# Designing a minibinder against SarZ, mutation by mutation

The target is the bacterial HTH-type transcriptional regulator SarZ.

Target sequence: MDNNINNDNYEMLKLDNQLCFSLYVCSKEIIKKYKPLLDPLGLTYTSYITLLALWEEDNINVKDLGKKLYLDSGTLTPILKKLESQNFITRTRSAEDERSVNISLTKEGISLKEKAKNVYSELACSLFNNSDELSSGMELLNSLHKLMNSFNQNSV

Starting binder sequence: SKEIAQLERYGANMKQLFKEIKEKKAEQARKAGESKEAVEQIRKDYDDAFAKFRKKYLVELRELKRQQ

Structure prediction before any mutation:
Amino acid sequence: MDNNINNDNYEMLKLDNQLCFSLYVCSKEIIKKYKPLLDPLGLTYTSYITLLALWEEDNINVKDLGKKLYLDSGTLTPILKKLESQNFITRTRSAEDERSVNISLTKEGISLKEKAKNVYSELACSLFNNSDELSSGMELLNSLHKLMNSFNQNSV
Amino acid sequence: SKEIAQLERYGANMKQLFKEIKEKKAEQARKAGESKEAVEQIRKDYDDAFAKFRKKYLVELRELKRQQ
Repeated sequence: MDNNINNDNYEMLKLDNQLCFSLYVCSKEIIKKYKPLLDPLGLTYTSYITLLALWEEDNINVKDLGKKLYLDSGTLTPILKKLESQNFITRTRSAEDERSVNISLTKEGISLKEKAKNVYSELACSLFNNSDELSSGMELLNSLHKLMNSFNQNSV
Repeated sequence: SKEIAQLERYGANMKQLFKEIKEKKAEQARKAGESKEAVEQIRKDYDDAFAKFRKKYLVELRELKRQQ
């Protein structure tokens, strides 16, 4: 075998150097840990993060909700239809602009927040085995926020 | 500014998260039959980790305020 395959010219092709692959694996594995916490609430991960955004800001149009979630309306609409069918939200078309759809929480959607209040800490407890891991995880979160903000700067 | 407010909320949220995880881990250890000393060591470990986090967080917050 040609030993030049191992030289520095190919180092960036190794999986260990792939930021995107690392994020992909971490995202999949963390989402798996959400499932046992969300199933009793009748939620998938994507419907849960949608509710998180609505619990922060109720009465928001689909376009602005999509901006908060980094999702376009085509991806977001099926999630909203599921939440509506579960009676957690209402979708209302504007009388002045029928292209504008407003999303608001029902009583059931609002009350679900109380049932979900421990999901955040229970996930973190399951994900991090000790205090050093928790600390490192929270530093990672801060770094990811900075990266996510850079995507907004590059996208008008 | 909005960025400073977001970072301040992040800091407050992390304080609460460390506190909640500390108590959950301590209770898990107590229910598993670990000694009072071991349970208290778990609490100390999380308090120390939060103190380290807080030092880094305050440096970052100060720097963001200086840039604004």

All structures here come from a model, and all effects on binding are predicted from them rather than measured.

## Trial 1: E60W

Q: E60, on the binder's second helix, forms a hydrogen bond with target N142 and a salt bridge with target K146. What happens when E60W puts a large aromatic ring there?

A: The predicted effect is neutral, so the starting design stays. W60 rests against target E139 and N142, and binder K24 gains a salt bridge with target E122. These gains may offset the polar links lost with the glutamate.

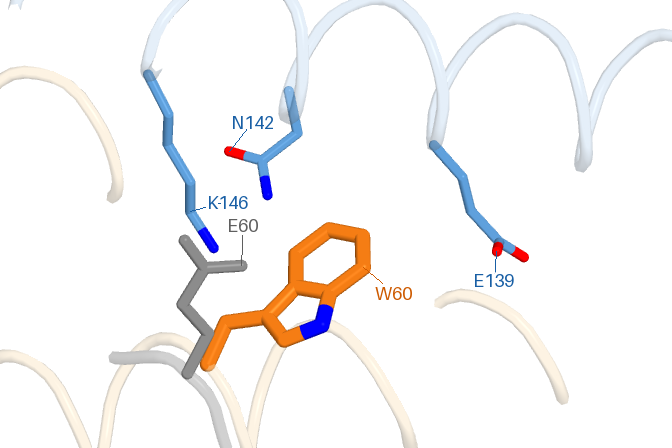
E60W beside target E139, N142 and K146, with the old side chain in gray, the new one in orange and target residues in blue. These views use one predicted model apiece and draw its polar contacts as dashes; the text follows the consensus of the predictions, so the two can differ.

## Trial 2: Y46S

Q: Binder Y46, also on the second helix, lies against target N130, S131 and L134, where a loop meets a helix. How does Y46S, which keeps a hydroxyl but removes the ring, fare?

A: The modelled interaction gets much weaker, and the mutation is dropped. The model cannot place S46 with confidence, so its contacts are unknown. Serine is probably too small to cover the surface that the ring did.

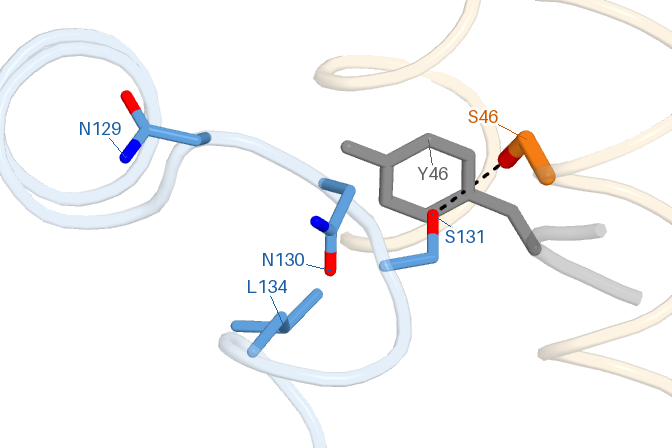
Y46S with target N129, N130, S131 and L134.

## Trial 3: I21V

Q: On the binder's first helix, I21 touches target S121, A124, C125 and L134. What comes of trimming one carbon with I21V?

A: The variant is a better predicted binder and becomes the best design so far. V21 touches only target L134, while binder Q6 gains contact with target H145. The smaller side chain may let the helix settle more comfortably while still offering the leucine a nonpolar partner.

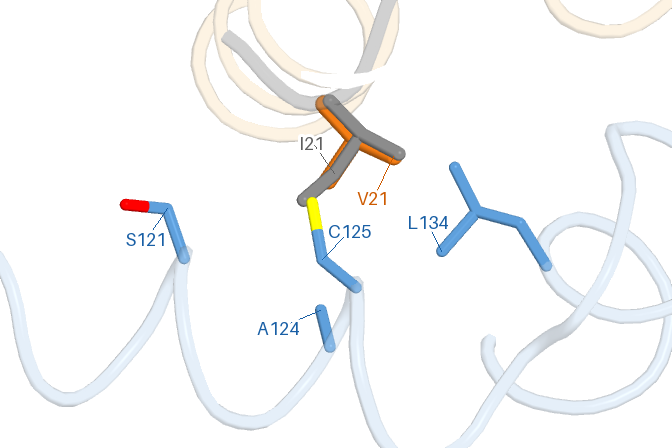
I21V among target S121, A124, C125 and L134.

## Trial 4: R54Y

Q: R54, on the binder's second helix, has no stable contact with SarZ. Does R54Y, which trades its charge for an aromatic ring, make a difference?

A: Yes, the predicted effect is positive, and R54Y is carried forward with I21V. Y54 has no stable target contact either, although its binder neighbour F53 now reaches target E139. The effect may be indirect, as the contacts do not clearly explain it.

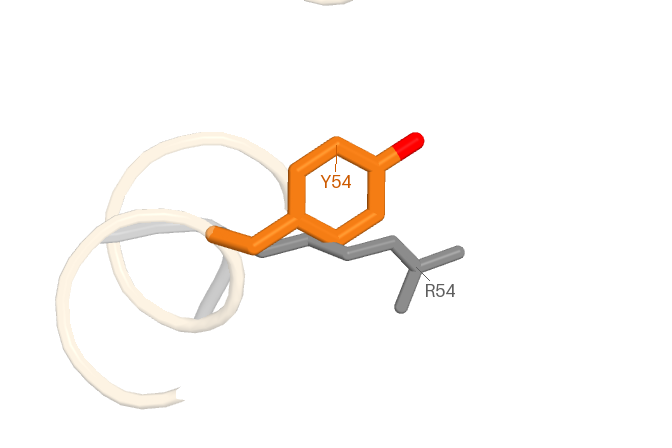
R54Y, with no target residue near enough to be drawn.

## Trial 5: F18Y

Q: In the best design so far, F18 of the first helix sits against target L134 and S135. What does adding a hydroxyl through F18Y do?

A: It is predicted to weaken binding, so phenylalanine stays. Y18 still touches target L134 and forms a hydrogen bond with S135. However, binder Q6 loses its hydrogen bond to target N149, and binder Y10 loses both its bond to the backbone of target M138 and its contact with L141. Accommodating the hydroxyl may shift the helix, costing more than the new bond earns.

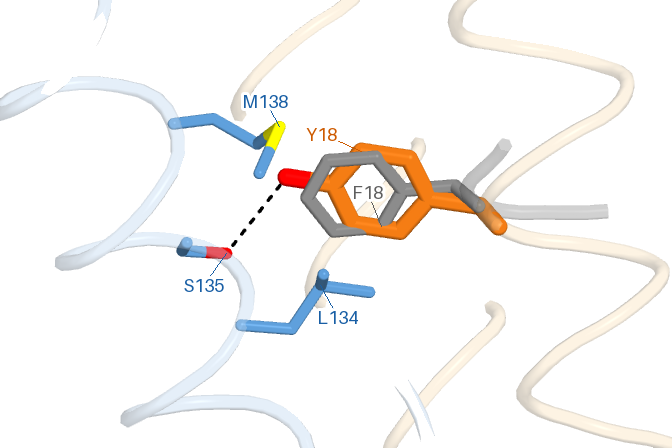
F18Y next to target L134, S135 and M138.

## Trial 6: F53L

Q: Binder F53 leans from the second helix onto target M138 and E139. How does the smaller, still hydrophobic side chain of F53L compare?

A: The modelled interaction gets much stronger, and F53L joins the best design so far. L53 keeps those partners and adds target S135. On the binder's first helix, N13 now touches and hydrogen-bonds to target Y120, L17 trades target M138 for L134, and Y10 loses target L141. Leucine probably fits the target helix better than the rigid ring, allowing the wider interface to adjust.

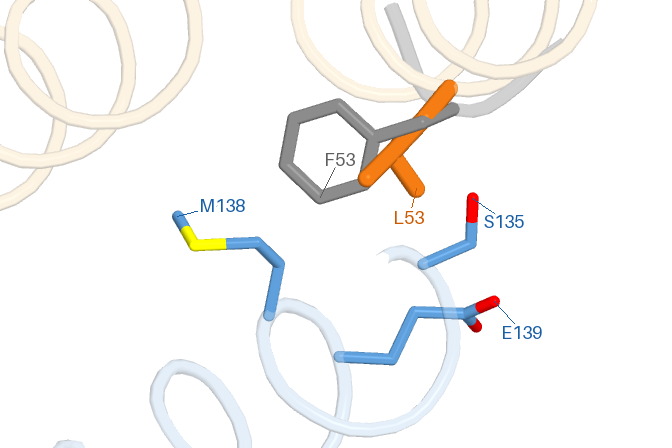
F53L with target S135, M138 and E139.

## Trial 7: Y46N

Q: Binder Y46 still covers target N130, S131 and L134. What if Y46N offers this partly polar patch a medium-sized amide?

A: The result is inferior by the score and is set aside. N46 only grazes target S131 and L134. Like serine, asparagine seems to lack the reach and broad nonpolar face needed here.

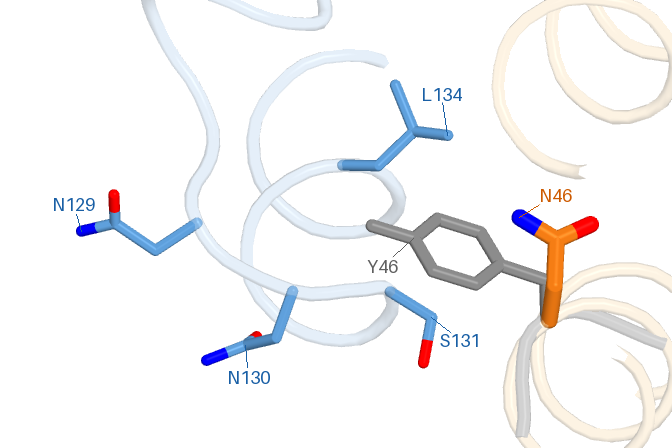
Y46N near target N129, N130, S131 and L134.

## Trial 8: E20D

Q: E20, on the binder's first helix, touches target S121 and forms a hydrogen bond with it. What follows when E20D shortens the side chain but keeps its charge?

A: Predicted binding is about the same, and E20 is retained. D20 makes only faint contact with target S121. The lost hydrogen bond may be worth little, as is common when water can satisfy both partners.

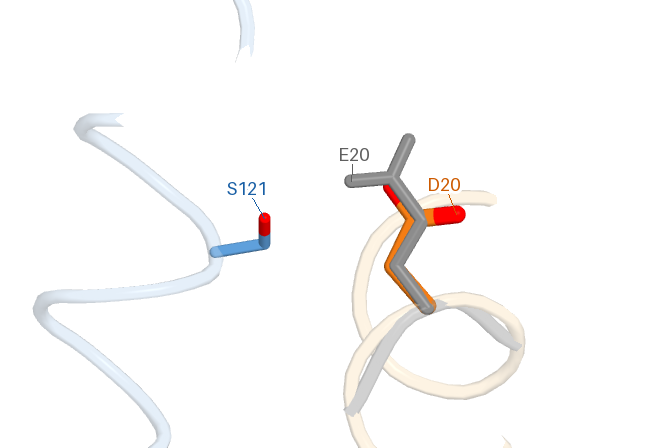
E20D beside target S121.

## Trial 9: V21E

Q: Binder V21 meets target L134. How does the design respond to V21E, which brings a longer, negatively charged side chain?

A: It becomes a far poorer predicted binder, so valine stays. No reliable placement emerges for E21. A likely reason is that a carboxylate would have to shed water to sit beside a leucine, a cost that neither valine nor isoleucine pays.

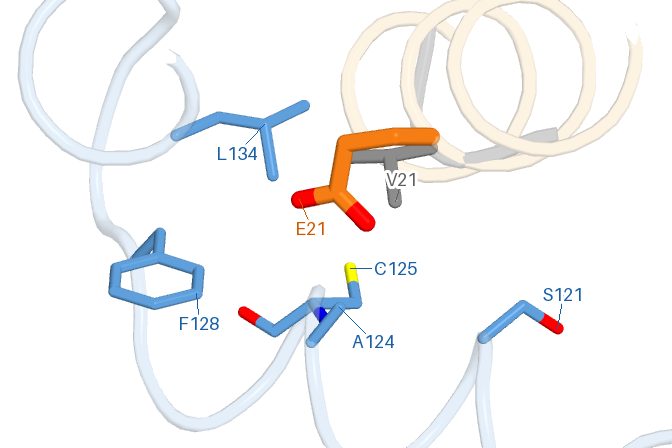
V21E laid onto the earlier design's pose, with target S121, A124, C125, F128 and L134.

## Trial 10: Y46F

Q: The mutation Y46F removes just the hydroxyl from the binder tyrosine that lies on target N130, S131 and L134. Which way does the prediction move?

A: The two designs are about level by the score, and Y46 remains. F46 touches the same target residues, while binder V21 gains target A124 and binder K25 gains target N129. Together with the serine and asparagine results, this suggests that the ring does the work and the hydroxyl is dispensable.

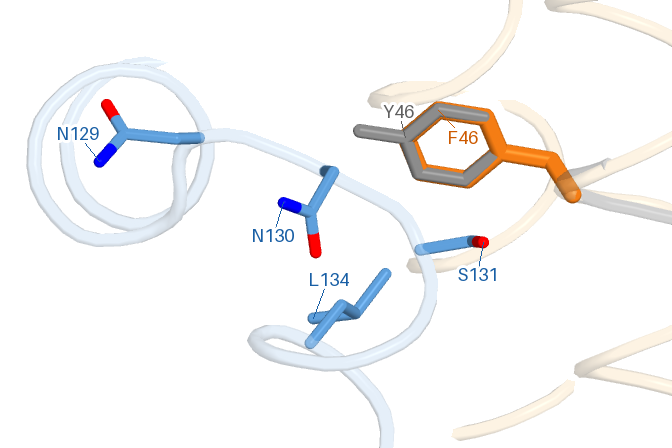
Y46F alongside target N129, N130, S131 and L134.

## Trial 11: K25M

Q: From the binder's first helix, K25 touches target C125 and donates hydrogen bonds to the backbone of C125 and F128. What is the effect of K25M, similar in shape but uncharged?

A: The modelled interaction hardly changes in strength, and the mutation is not kept. M25 stays against target C125 without the hydrogen bonds. Perhaps those bonds only just repay the cost of drawing lysine's charge out of water.

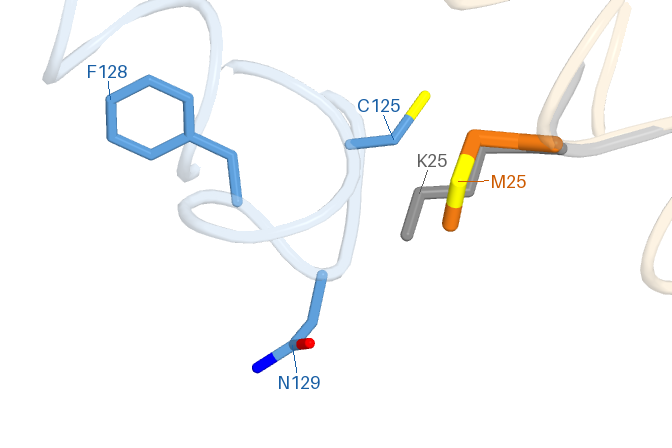
K25M with target C125, F128 and N129.

## Trial 12: F18R

Q: Binder F18 presents its ring to target L134 and S135. What happens with the long, positively charged side chain of F18R?

A: The predicted effect is strongly negative, and F18 stays. R18 finds no lasting partner on SarZ, and binder L53 loses contact with target S135. Both tyrosine and arginine add polarity and length here, so the site appears to prefer a purely nonpolar group of about phenylalanine's size.

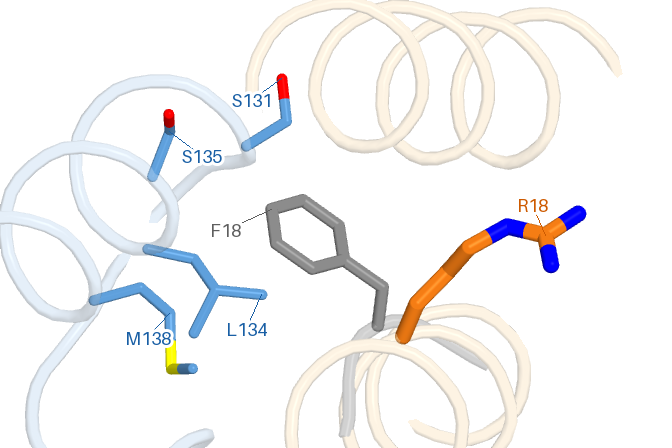
F18R near target S131, L134, S135 and M138.

## Trial 13: E3H

Q: E3, near the start of the binder's first helix, just brushes target N149. Does swapping its acid for an imidazole ring with E3H matter?

A: The variant is neither a better nor a poorer predicted binder, and the best design so far stands. H3 settles against target N149 and V156. V156 ends the target chain, and chain ends are often mobile, so contact there may add little.

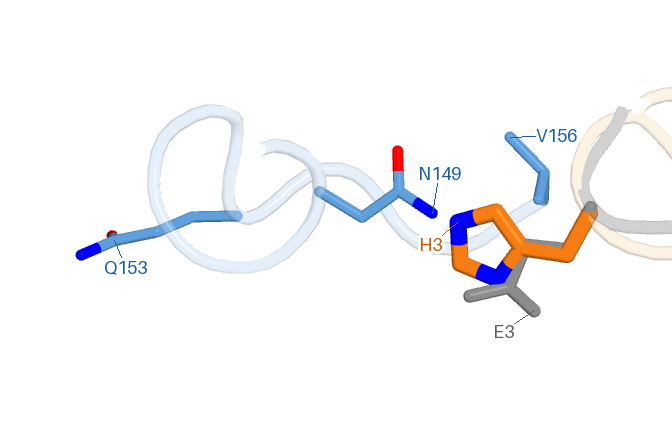
E3H with target N149, Q153 and V156.

## Trial 14: E60Y

Q: Binder E60 still has its hydrogen bond to target N142 and its salt bridge with K146. How does E60Y, an aromatic ring with a polar tip, perform?

A: This mutation is predicted to weaken binding and is discarded. Y60 lies against target K146 with neither polar link, although binder Y10 regains target L141. Tyrosine may make up for the lost links less fully than tryptophan does, but the two are tested in different designs, which limits the comparison.

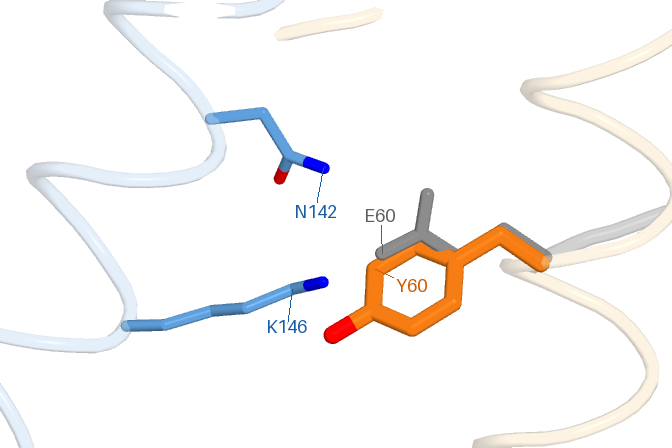
E60Y beside target N142 and K146.

## Trial 15: K24L

Q: K24, on the binder's first helix, runs along target S121, E122 and C125 and forms a salt bridge with E122. What does the hydrophobic replacement K24L bring?

A: The predicted effect is close to none, so lysine is retained. L24 touches the same residues without the salt bridge, and binder V21 picks up target A124. Nonpolar contact may compensate for the missing charge pair.

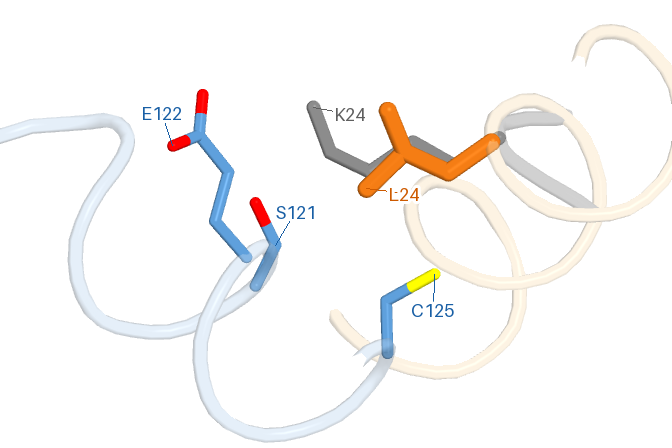
K24L against target S121, E122 and C125.

## Trial 16: Q28Y

Q: Further along the binder's first helix, Q28 only skims target C125. What results from the bulkier side chain of Q28Y?

A: The score barely separates the two designs, and Q28 stays. Y28 rests on target C125 and hydrogen-bonds to E122, while binder Y10 touches target L141 again. The contacts do not explain why these additions bring no predicted gain.

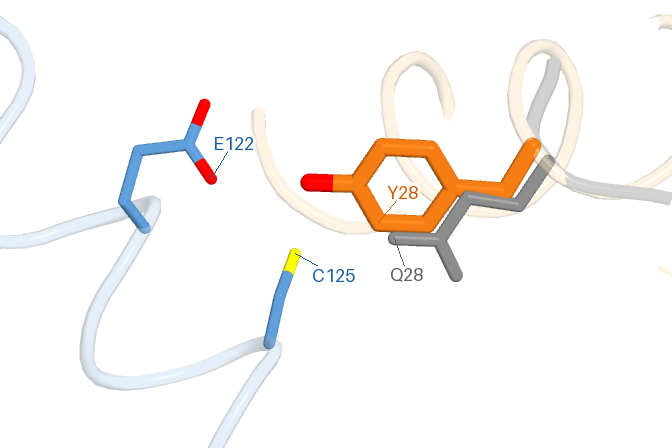
Q28Y with target E122 and C125.

## What SarZ wants from a binder

The best design overall carries I21V, F53L and R54Y. It is a far better predicted binder than the start, and its interface is modelled with confidence.

Final binder sequence: SKEIAQLERYGANMKQLFKEVKEKKAEQARKAGESKEAVEQIRKDYDDAFAKLYKKYLVELRELKRQQ

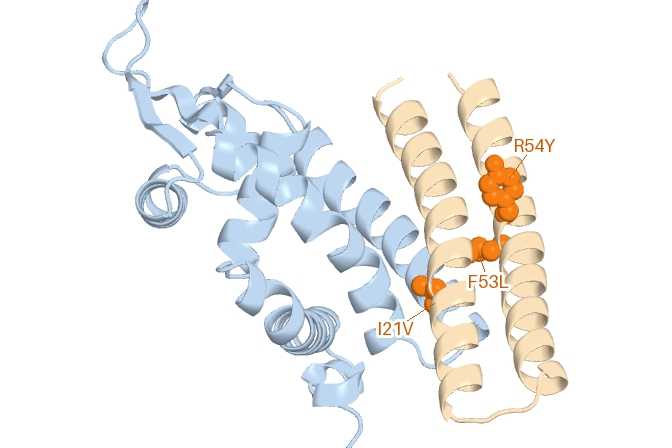
The whole final complex, with SarZ in pale blue, the binder in pale orange and the side chains changed by I21V, F53L and R54Y as orange spheres.

The predictions favor a well-fitted nonpolar core around target L134, S135 and M138. On the binder, that means phenylalanine at 18, valine over isoleucine at 21, leucine over phenylalanine at 53, and an aromatic ring, tyrosine or phenylalanine, at 46. They also favor tyrosine over arginine at 54, for reasons that remain unclear.

Around this core, binder E60 suits target N142 and K146, though tryptophan does about as well in the starting design. Binder positions 3, 20, 24, 25 and 28 each tolerate the replacement tried. Binder Q6, Y10, N13, M14, L17, D45, A49 and K56 also line the interface, but their preferences are untested.

The predictions argue against charged or more polar side chains at binder positions 18 and 21, small polar ones at 46, and tyrosine at 60. Overall, they favor the fit of the core over extra contacts at its edges.